# Side-chain swaps in a minibinder against a LysR family transcriptional regulator

The target was a LysR family transcriptional regulator from Enterobacteriaceae.

Target sequence: MSAQDRQTLSLPSLRNLQAFIAVANALSIHQAAEQLNVTPSAVSHQIASLESWMGKKLFIRSGKGVQLTPTGEKYLREVSAAMSAIGRATDQIVKEKDNAVLRVHSSPTFGSSCL

Starting binder sequence: SEQRRRIDAAERELLAEADRLFGDAPELRARQRRRVRIAFRSARRQEARGLPLFYGIARFPTNVPGASPEERAALRRFAEIVAPVFRELERQQQ

Backbone model:
Amino acid sequence: MSAQDRQTLSLPSLRNLQAFIAVANALSIHQAAEQLNVTPSAVSHQIASLESWMGKKLFIRSGKGVQLTPTGEKYLREVSAAMSAIGRATDQIVKEKDNAVLRVHSSPTFGSSCL
Amino acid sequence: SEQRRRIDAAERELLAEADRLFGDAPELRARQRRRVRIAFRSARRQEARGLPLFYGIARFPTNVPGASPEERAALRRFAEIVAPVFRELERQQQ
Repeated sequence: MSAQDRQTLSLPSLRNLQAFIAVANALSIHQAAEQLNVTPSAVSHQIASLESWMGKKLFIRSGKGVQLTPTGEKYLREVSAAMSAIGRATDQIVKEKDNAVLRVHSSPTFGSSCL
Repeated sequence: SEQRRRIDAAERELLAEADRLFGDAPELRARQRRRVRIAFRSARRQEARGLPLFYGIARFPTNVPGASPEERAALRRFAEIVAPVFRELERQQQ
């Protein structure tokens, strides 16, 4: 990431954020991979990519499992809040009552997980 | 705690729905039950941390290679049942 990139708002990829949240919740690369329907190798790469982009370690891998670093715990709180806000905004648009009855059957499950 | 009881009840409901919908497809049934158990373990951890549940994380695929038309319909139906349960649990936490 260049110095010029630091001067503009930039975001990590959604895929890498989802991998971060899944691993933070499962405390297991393999269980996160199952939840995300991808391989454990893919989840490991997504976490490594996110950590490299940030220049910070978010997890400690020791013994049998995975633990959050203090930086990782702080990031989890912020990212979880942001994702919840996006979900609420999406739900409000999807649940608008003028057409709700007919459209509910057609929209709920594809694209962005189990919204 | 009230929220923990809601989470436990929702998990039981979704495990029962997986059993009902995938009775004739034991490998799909086992896979969906595992996804439910992982998602609800994660939910309990988020709840204990005071953090929001489930946004963007749990995948319940409806397009599985080699699935019959009947199996694809069951997968779609299961995802339709799961999504509002997760949304309601998140809403109740707020």

All structures and effects on binding described here were computed, and none was measured in an experiment.

## Phe60Ile

The starting binder served as the first template, the best design so far against which a mutant was judged. Its loop residue Phe60 had no steady contact with the target. Were the binder to take on Phe60Ile, the predicted result would be a loss of binding.

Ile60 made no steady contact either, but the pose shifted. Binder Ile57 and Arg59 lost hold of target Gln18, and Arg59 lost its backbone hydrogen bond to target Gln35. The aromatic ring may have supported the loop that presented them. The swap was dropped.

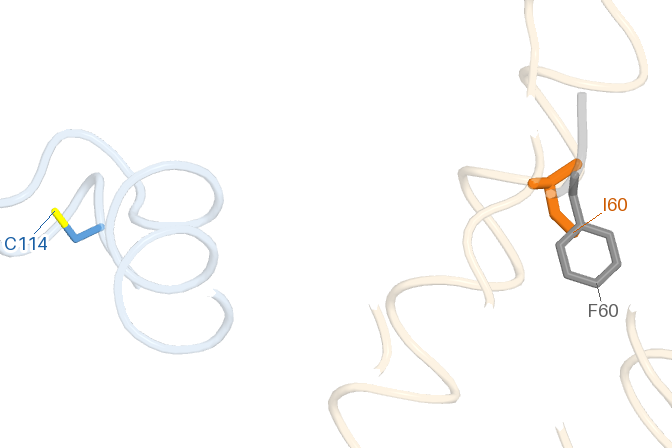
Phe60Ile near target Cys114, with the old side chain in gray, the new one in orange and the target in blue. Here and below, any dashes link polar atoms that lie close in one sampled model; the discussion ignores those that don't recur across predictions.

## Arg45His

Arg45, on the binder's second helix, hydrogen-bonded to the backbone of target Asn25 and lay against Asn25 and Leu27. Given Arg45His, the mutant was expected to fall short of the template in binding.

His45 kept only the Leu27 contact. In a shifted pose, binder Arg41 bonded to the backbone of target Ala26, while binder Arg49 traded its bond to the target's Ala24 backbone for a salt bridge with Glu73. These gains apparently did not replace arginine's long reach to Asn25, and Arg45 stayed.

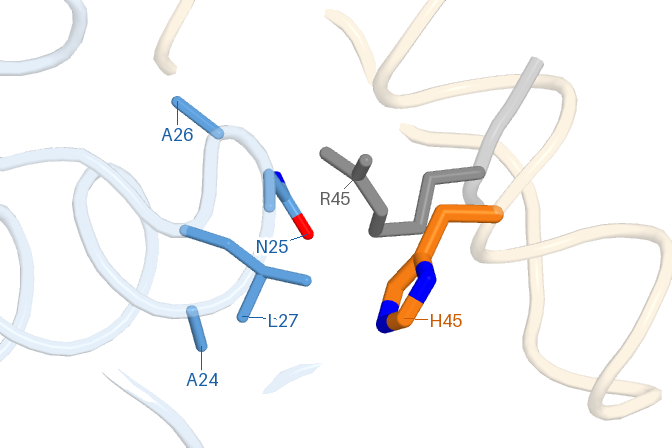
Arg45His beside target Ala24, Asn25, Ala26 and Leu27.

## Pro52Gly

The binder's loop residue Pro52 rested on Ser80 and Ser84 of a target helix. Predicted affinity after Pro52Gly was sharply reduced.

Gly52 only grazed the serines, and the binder moved. Glycine removed both the ring's packing surface and its restraint on the backbone, and either loss could have mattered. The template kept proline.

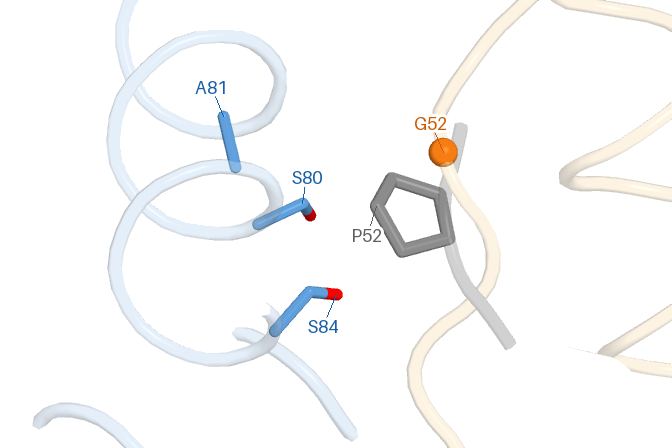
Pro52Gly with target Ser80, Ala81 and Ser84.

## Pro61Asp

Further along the binder's loop, Pro61 packed against target Asn37. Modelled binding after Pro61Asp was weaker.

Asp61 scarcely reached Asn37. The pose changed, and binder Arg35 gave up its hydrogen bond to that residue for one to the backbone of target Gln35. A flexible, charged residue probably fitted here less well than the compact ring, and it was not kept.

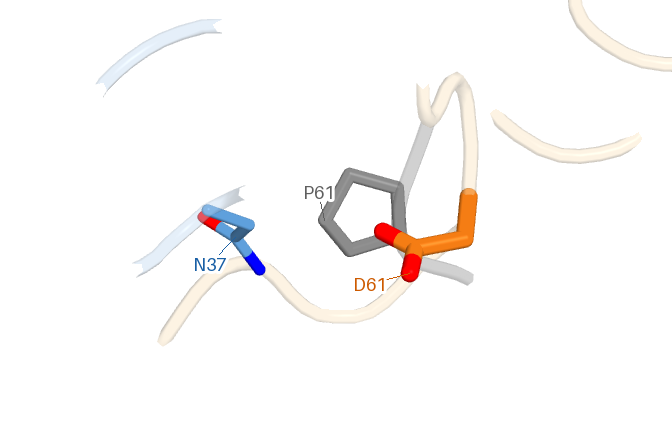
Pro61Asp next to target Asn37.

## Gln32Asn

Gln32, in the binder's second helix, had no lasting contact with the target. Shortening it to asparagine was predicted to bring an improvement in binding.

Asn32 also stayed clear of the target, although the pose shifted. The contacts did not explain the gain. This mutant became the template.

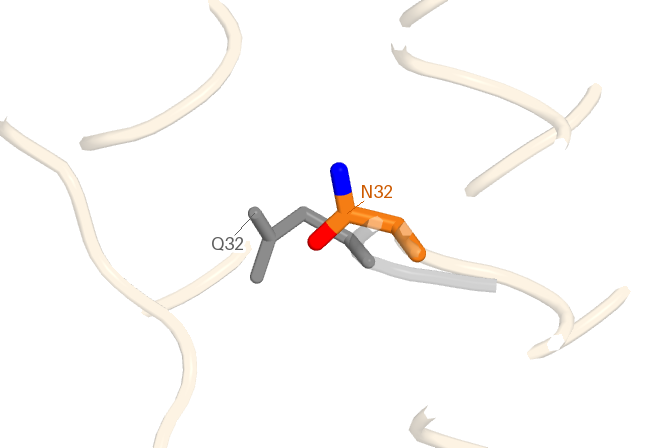
Gln32Asn, with no target residue close enough to draw.

## Val82Thr

Val82, in the binder's third helix, likewise lacked a steady partner on the target. With Val82Thr, the mutant was expected to bind less well than the template.

Thr82 found no partner, while binder Gln46 lost its hydrogen bond to target Ser80 and binder Arg59 came off target Gln35. Exchanging a methyl for a hydroxyl may have unsettled the binder's own packing, or threonine may have suited the helix less. Valine remained.

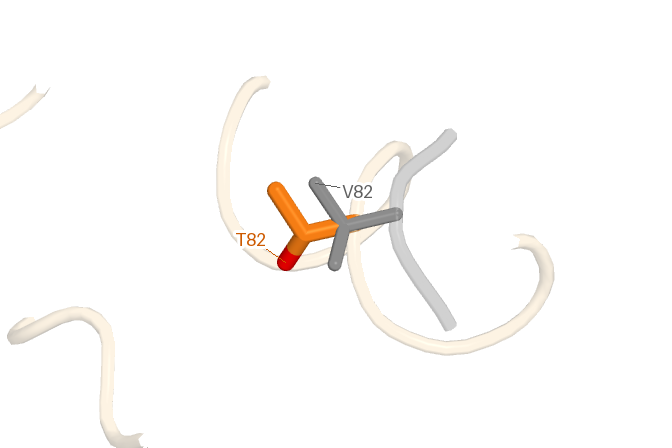
Val82Thr, with no target residue within drawing range.

## Arg87Phe

Arg87, also on the binder's third helix, had formed a salt bridge with target Asp91 in the starting design but only brushed it in this template. Computed affinity after Arg87Phe fell steeply.

Phe87 packed against Asp91, yet the pose moved, parting binder Arg35 from target Glu34 and binder Arg59 from target Gln35. A nonpolar ring was probably a poor neighbor for a carboxylate, offering no countercharge in return for covering it. The swap was discarded.

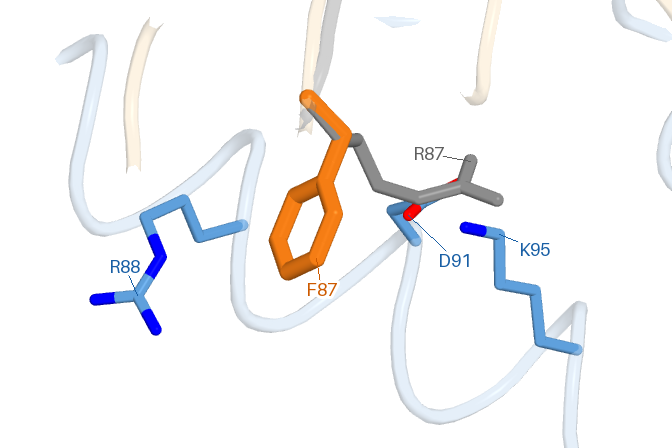
Arg87Phe near target Arg88, Asp91 and Lys95, with the old binder laid onto the new pose.

## Ser42Leu

Ser42, on the binder's second helix, sat against target Asn25. Binding after Ser42Leu was predicted to be much weaker.

Leu42 touched both Asn25 and Ala26 of the target, but the binder shifted. Its Gln46 lost the bond to target Ser80, and its Gln94 left target Arg88. The larger side chain probably wedged apart surfaces that serine had let sit close, so serine stayed.

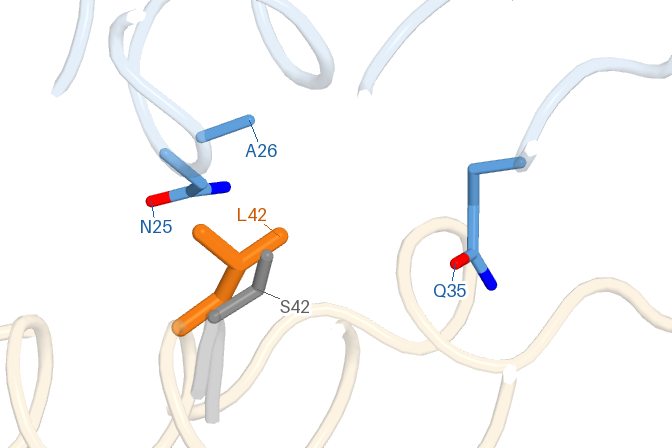
Ser42Leu facing target Asn25, Ala26 and Gln35.

## Phe40His

Phe40 belonged to the same binder helix but made no steady target contact. Putting histidine in its place was predicted to improve binding.

His40 did not engage the target either. Elsewhere, binder Phe54 settled onto target Ile21, while the bond from binder Gln46 to target Ser80 disappeared. The benefit seemed indirect, and these mixed changes left its cause unclear. His40 joined Asn32 in the template.

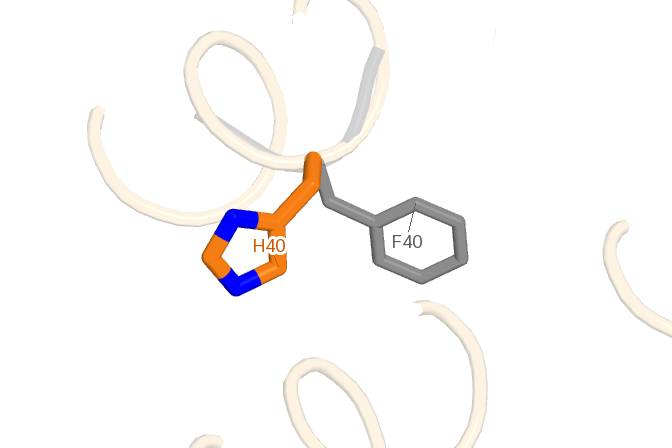
Phe40His, with no target residue near enough to be shown.

## Phe54Asn

The binder's loop residue Phe54 now lay against target Ile21 and Met83. Given Phe54Asn, the mutant was expected to surpass the template in binding.

Asn54 gave up Met83 but kept Ile21, and it packed against target Ser80, hydrogen-bonding to both its side chain and its backbone. Binder Gln46 gained bonds to target Asn25 and Ser80, and binder Arg91 was no longer close to the like charge of target Lys95. This polar network probably outweighed the loss of the ring and of packing by binder Ile57 on target Leu36 and binder Arg59 on target Gln35. The swap was carried forward.

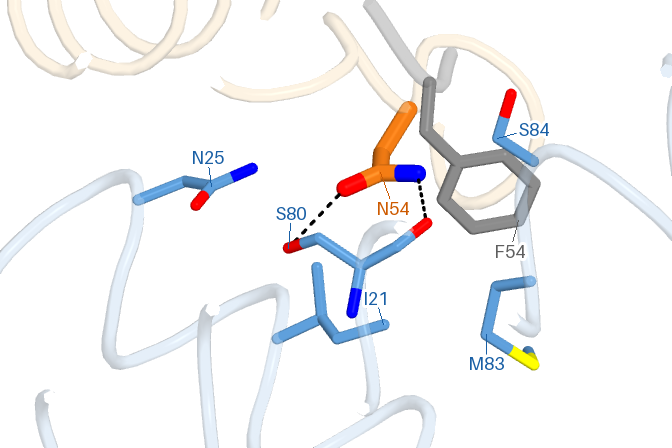
Phe54Asn among target Ile21, Asn25, Ser80, Met83 and Ser84.

## Arg59His

In the binder's loop, Arg59 made a backbone-to-backbone hydrogen bond with target Gln35 and packed on Leu36 and Asn37. Predicted affinity after Arg59His was reduced.

His59 preserved the Gln35 bond and the Leu36 packing, and added a bond to the target's Leu36 backbone and a contact with Ser112. However, it left Asn37, as did binder Arg31 and Arg35, and binder Gln46 lost its bond to target Asn25. The long arginine may have helped organize the contacts around Asn37. It was retained.

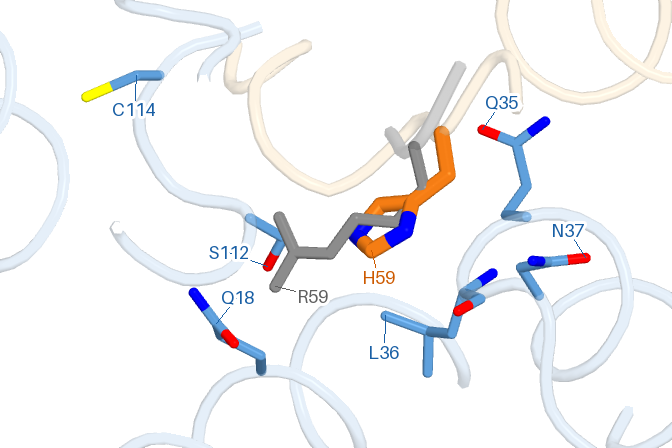
Arg59His with target Gln18, Gln35, Leu36, Asn37, Ser112 and Cys114.

## Arg35Gln

Arg35, on the binder's second helix, packed against target Glu34 and Asn37, forming a salt bridge with the former and a hydrogen bond with the latter. Modelled binding after Arg35Gln was far weaker.

The new glutamine only bonded to the backbone of target Glu34. As the pose shifted, binder Arg45, Gln46 and Arg49 lost contacts with target Asn25, Ser80 and Leu76, respectively. Arginine's charge and length had probably anchored the whole helix, and the template kept it.

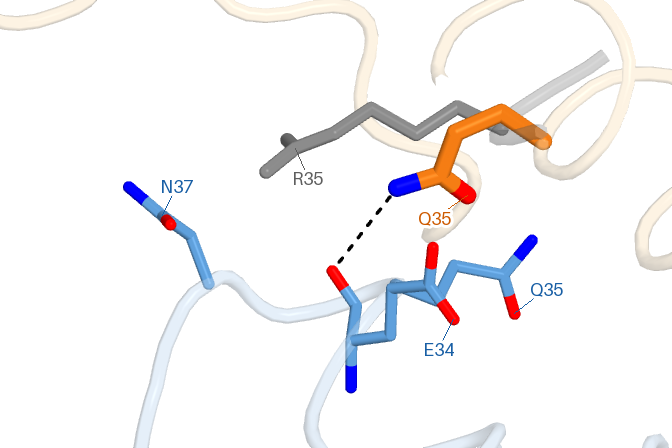
Arg35Gln beside target Glu34, Gln35 and Asn37.

## Arg87Ile

In this template, binder Arg87 formed a salt bridge with target Asp91 and packed against it and Leu115. Were isoleucine to replace it, the predicted result would be a large loss of binding.

Ile87 made only glancing contact with Asp91. Across the interface, binder Arg31 and Arg35 lost target Asn37, and binder Gln46 lost its bond to target Asn25. Together with the phenylalanine mutant, this suggested that the position needed a positive charge more than nonpolar bulk. Arg87 stayed.

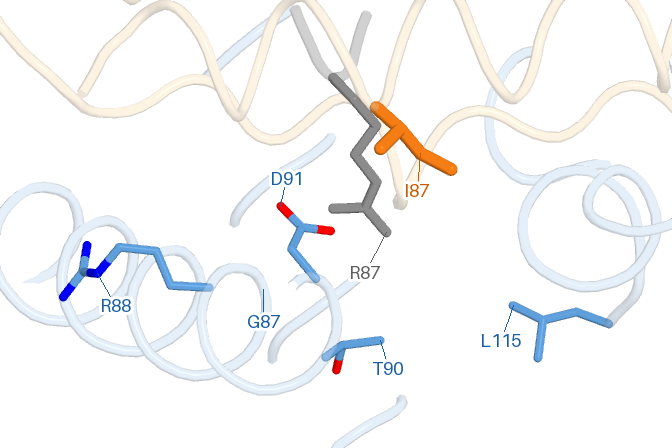
Arg87Ile near target Gly87, Arg88, Thr90, Asp91 and Leu115.

## Arg59Leu

This swap put leucine at binder Arg59, which bonded to the target's Gln35 backbone and lay against Leu36 and Asn37. The mutant was expected to fall well short of the template in binding.

Like histidine, Leu59 kept the backbone bond and Leu36 but missed Asn37. The pose also shifted, costing binder Arg45 its packing on target Asn25, Gln46 its bond to target Ser80, and Arg49 its bond to target Ala24. Both reach and polarity seemed useful here, and leucine, which offered neither, was set aside.

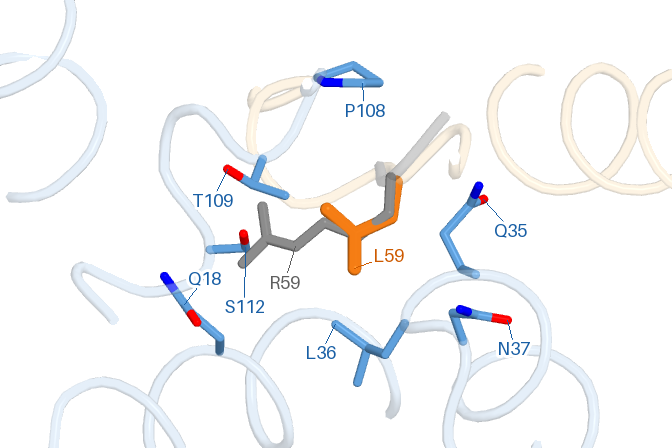
Arg59Leu with target Gln18, Gln35, Leu36, Asn37, Pro108, Thr109 and Ser112.

## Ala39Leu

Ala39, on the binder's second helix, was only just in contact with target Gln35. Computed affinity after Ala39Leu went down.

Leu39 packed against that glutamine, but binder Arg35 no longer packed on target Asn37. As at binder position 42, added bulk appeared to buy a local contact at the expense of a more useful one. Alanine was kept.

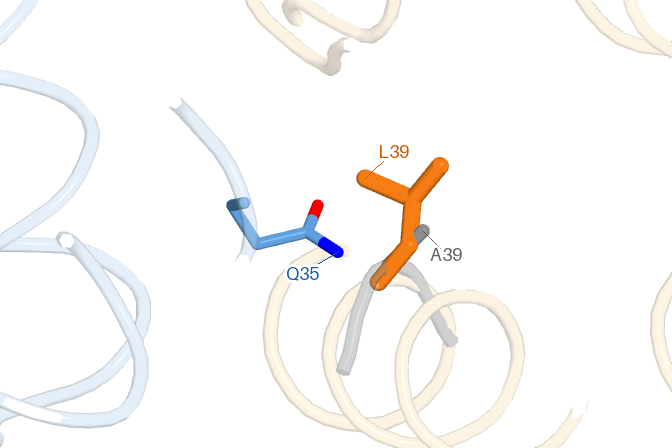
Ala39Leu next to target Gln35.

## Ile57His

The binder's loop residue Ile57 covered target Ile21 and Ala22. Binding after Ile57His was predicted to be considerably weaker.

His57 kept Ala22 but exchanged Ile21 for target Gln35. In the altered pose, binder Asn54 also left Ile21, and binder Gln46 lost its bonds to target Asn25 and Ser80. A flat, polar ring probably fitted this hydrophobic patch less well than a branched aliphatic side chain. The template was unchanged.

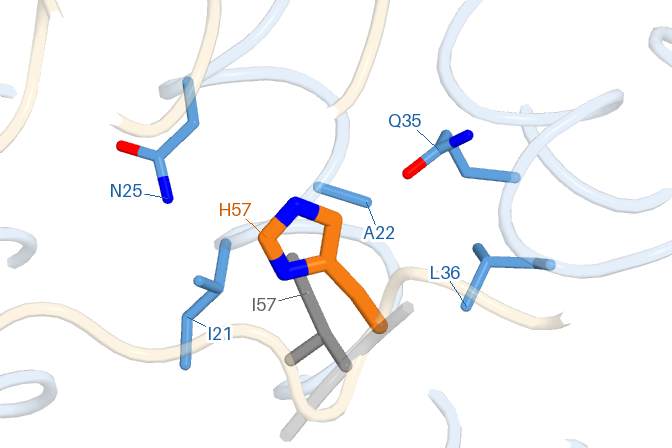
Ile57His among target Ile21, Ala22, Asn25, Gln35 and Leu36.

## Arg45Lys

Binder Arg45 still bonded to the backbone of target Asn25 and rested on Asn25 and Leu27. Exchanging it for lysine was predicted to cost binding.

Lys45 merely skimmed both residues. Binder Arg31 lost its bond to target Asn37, binder Ile38 came off target Gln31, and binder Arg91 approached the like-charged target Lys95. Since neither lysine nor histidine made the backbone bond, the guanidinium group's shape and reach probably mattered beyond its charge. Arginine remained.

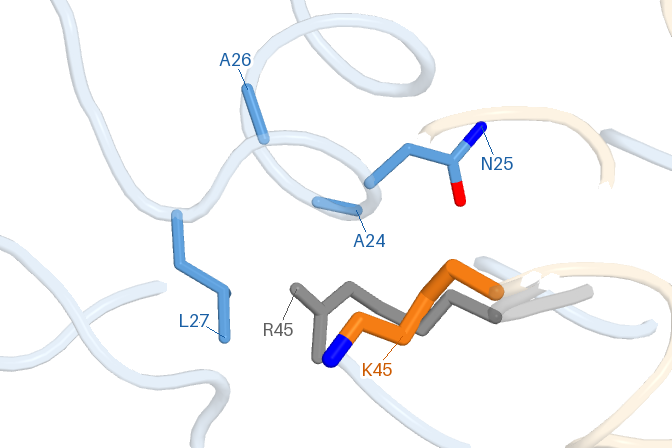
Arg45Lys beside target Ala24, Asn25, Ala26 and Leu27.

## Pro52Gln

Here glutamine replaced binder Pro52, which lay on target Ser80 and Ser84. The mutant was expected to trail the template in binding.

Gln52 packed on both serines and target Ala81, and hydrogen-bonded to Ser84. But the pose shifted: binder Arg45 gained a bond to the target's Ala26 backbone while losing its packing on Asn25, and binder Gln46 and Arg31 lost bonds to target Asn25 and Asn37, respectively. With glycine also predicted to be weaker, proline's shaping of the loop seemed to count for more than added contact. Proline stayed.

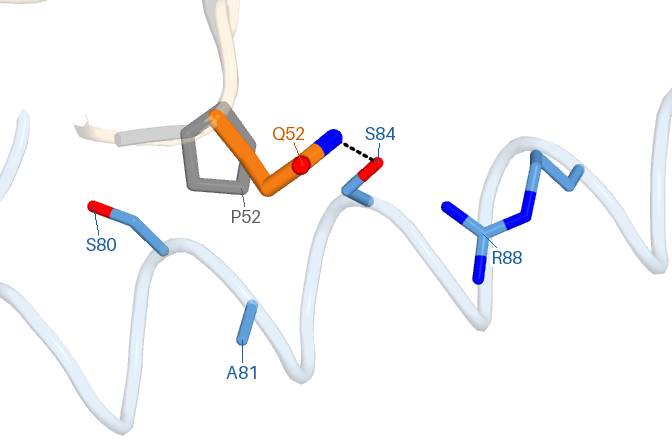
Pro52Gln with target Ser80, Ala81, Ser84 and Arg88.

## Arg35Asn

This swap placed asparagine at binder Arg35, the salt-bridge partner of target Glu34 and hydrogen-bond partner of Asn37. Predicted affinity after Arg35Asn was greatly reduced.

The mutant could not be placed on the target with confidence, so its contacts were uncertain. Asparagine is neutral and even shorter than glutamine, so the result fitted a need for arginine's charge and reach. The swap was not adopted.

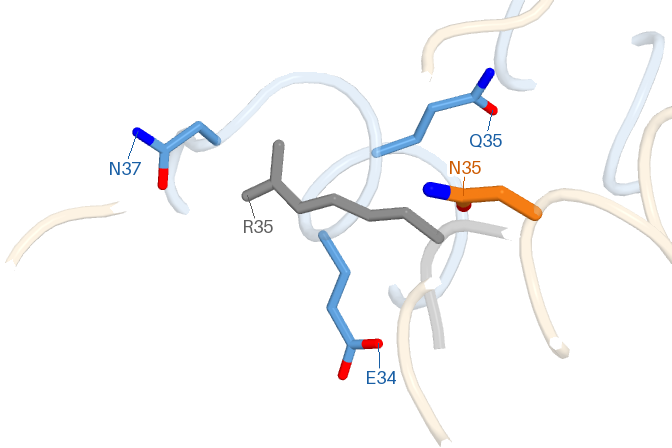
Arg35Asn near target Glu34, Gln35 and Asn37.

## The resulting design

The best design combined Gln32Asn, Phe40His and Phe54Asn. It had a confidently modelled interface and was predicted to bind far better than the starting binder.

Final binder sequence: SEQRRRIDAAERELLAEADRLFGDAPELRARNRRRVRIAHRSARRQEARGLPLNYGIARFPTNVPGASPEERAALRRFAEIVAPVFRELERQQQ

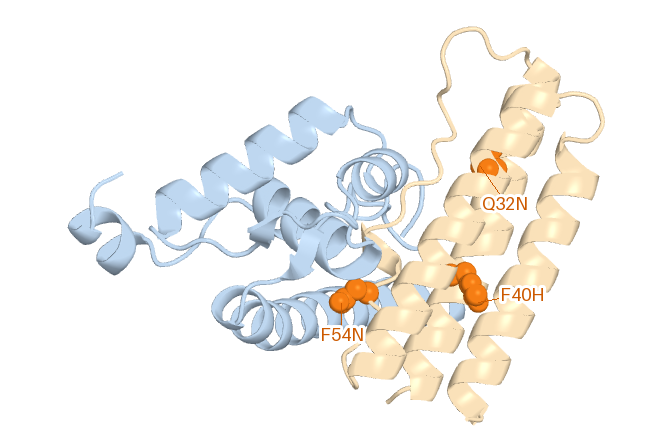
The whole final complex, with the target in pale blue, the binder in pale orange and the side chains that differ from the start as orange spheres.

## What this target wants from a binder

The predictions favored arginine at several binder positions: 35 for target Glu34 and Asn37, 45 for the target's Asn25 backbone and Leu27, 59 for target Leu36 and Asn37, and 87 for target Asp91. Every replacement tried at these sites lowered predicted binding, even lysine at 45. Positions 39 and 42, on the binder's second helix, did better with small side chains than with leucine.

In the binder's loop, the predictions favored isoleucine at 57 over the target's Ile21 and Ala22, a small hydrogen-bonding amide at 54 facing target Ser80, and prolines at 52 and 61. Binder Arg31, Arg34, Ile38, Gln46, Arg49 and Leu51 also carried the modelled interface but were never swapped. Away from direct contact, Asn32, His40, Phe60 and Val82 were the binder's preferred residues, for less certain reasons.

The predictions argued against nonpolar groups facing target Asp91, bulk at close approaches, and loosening the binder's loop. A new local contact was often a poor trade when it disturbed the existing hold on target Asn25 or Asn37.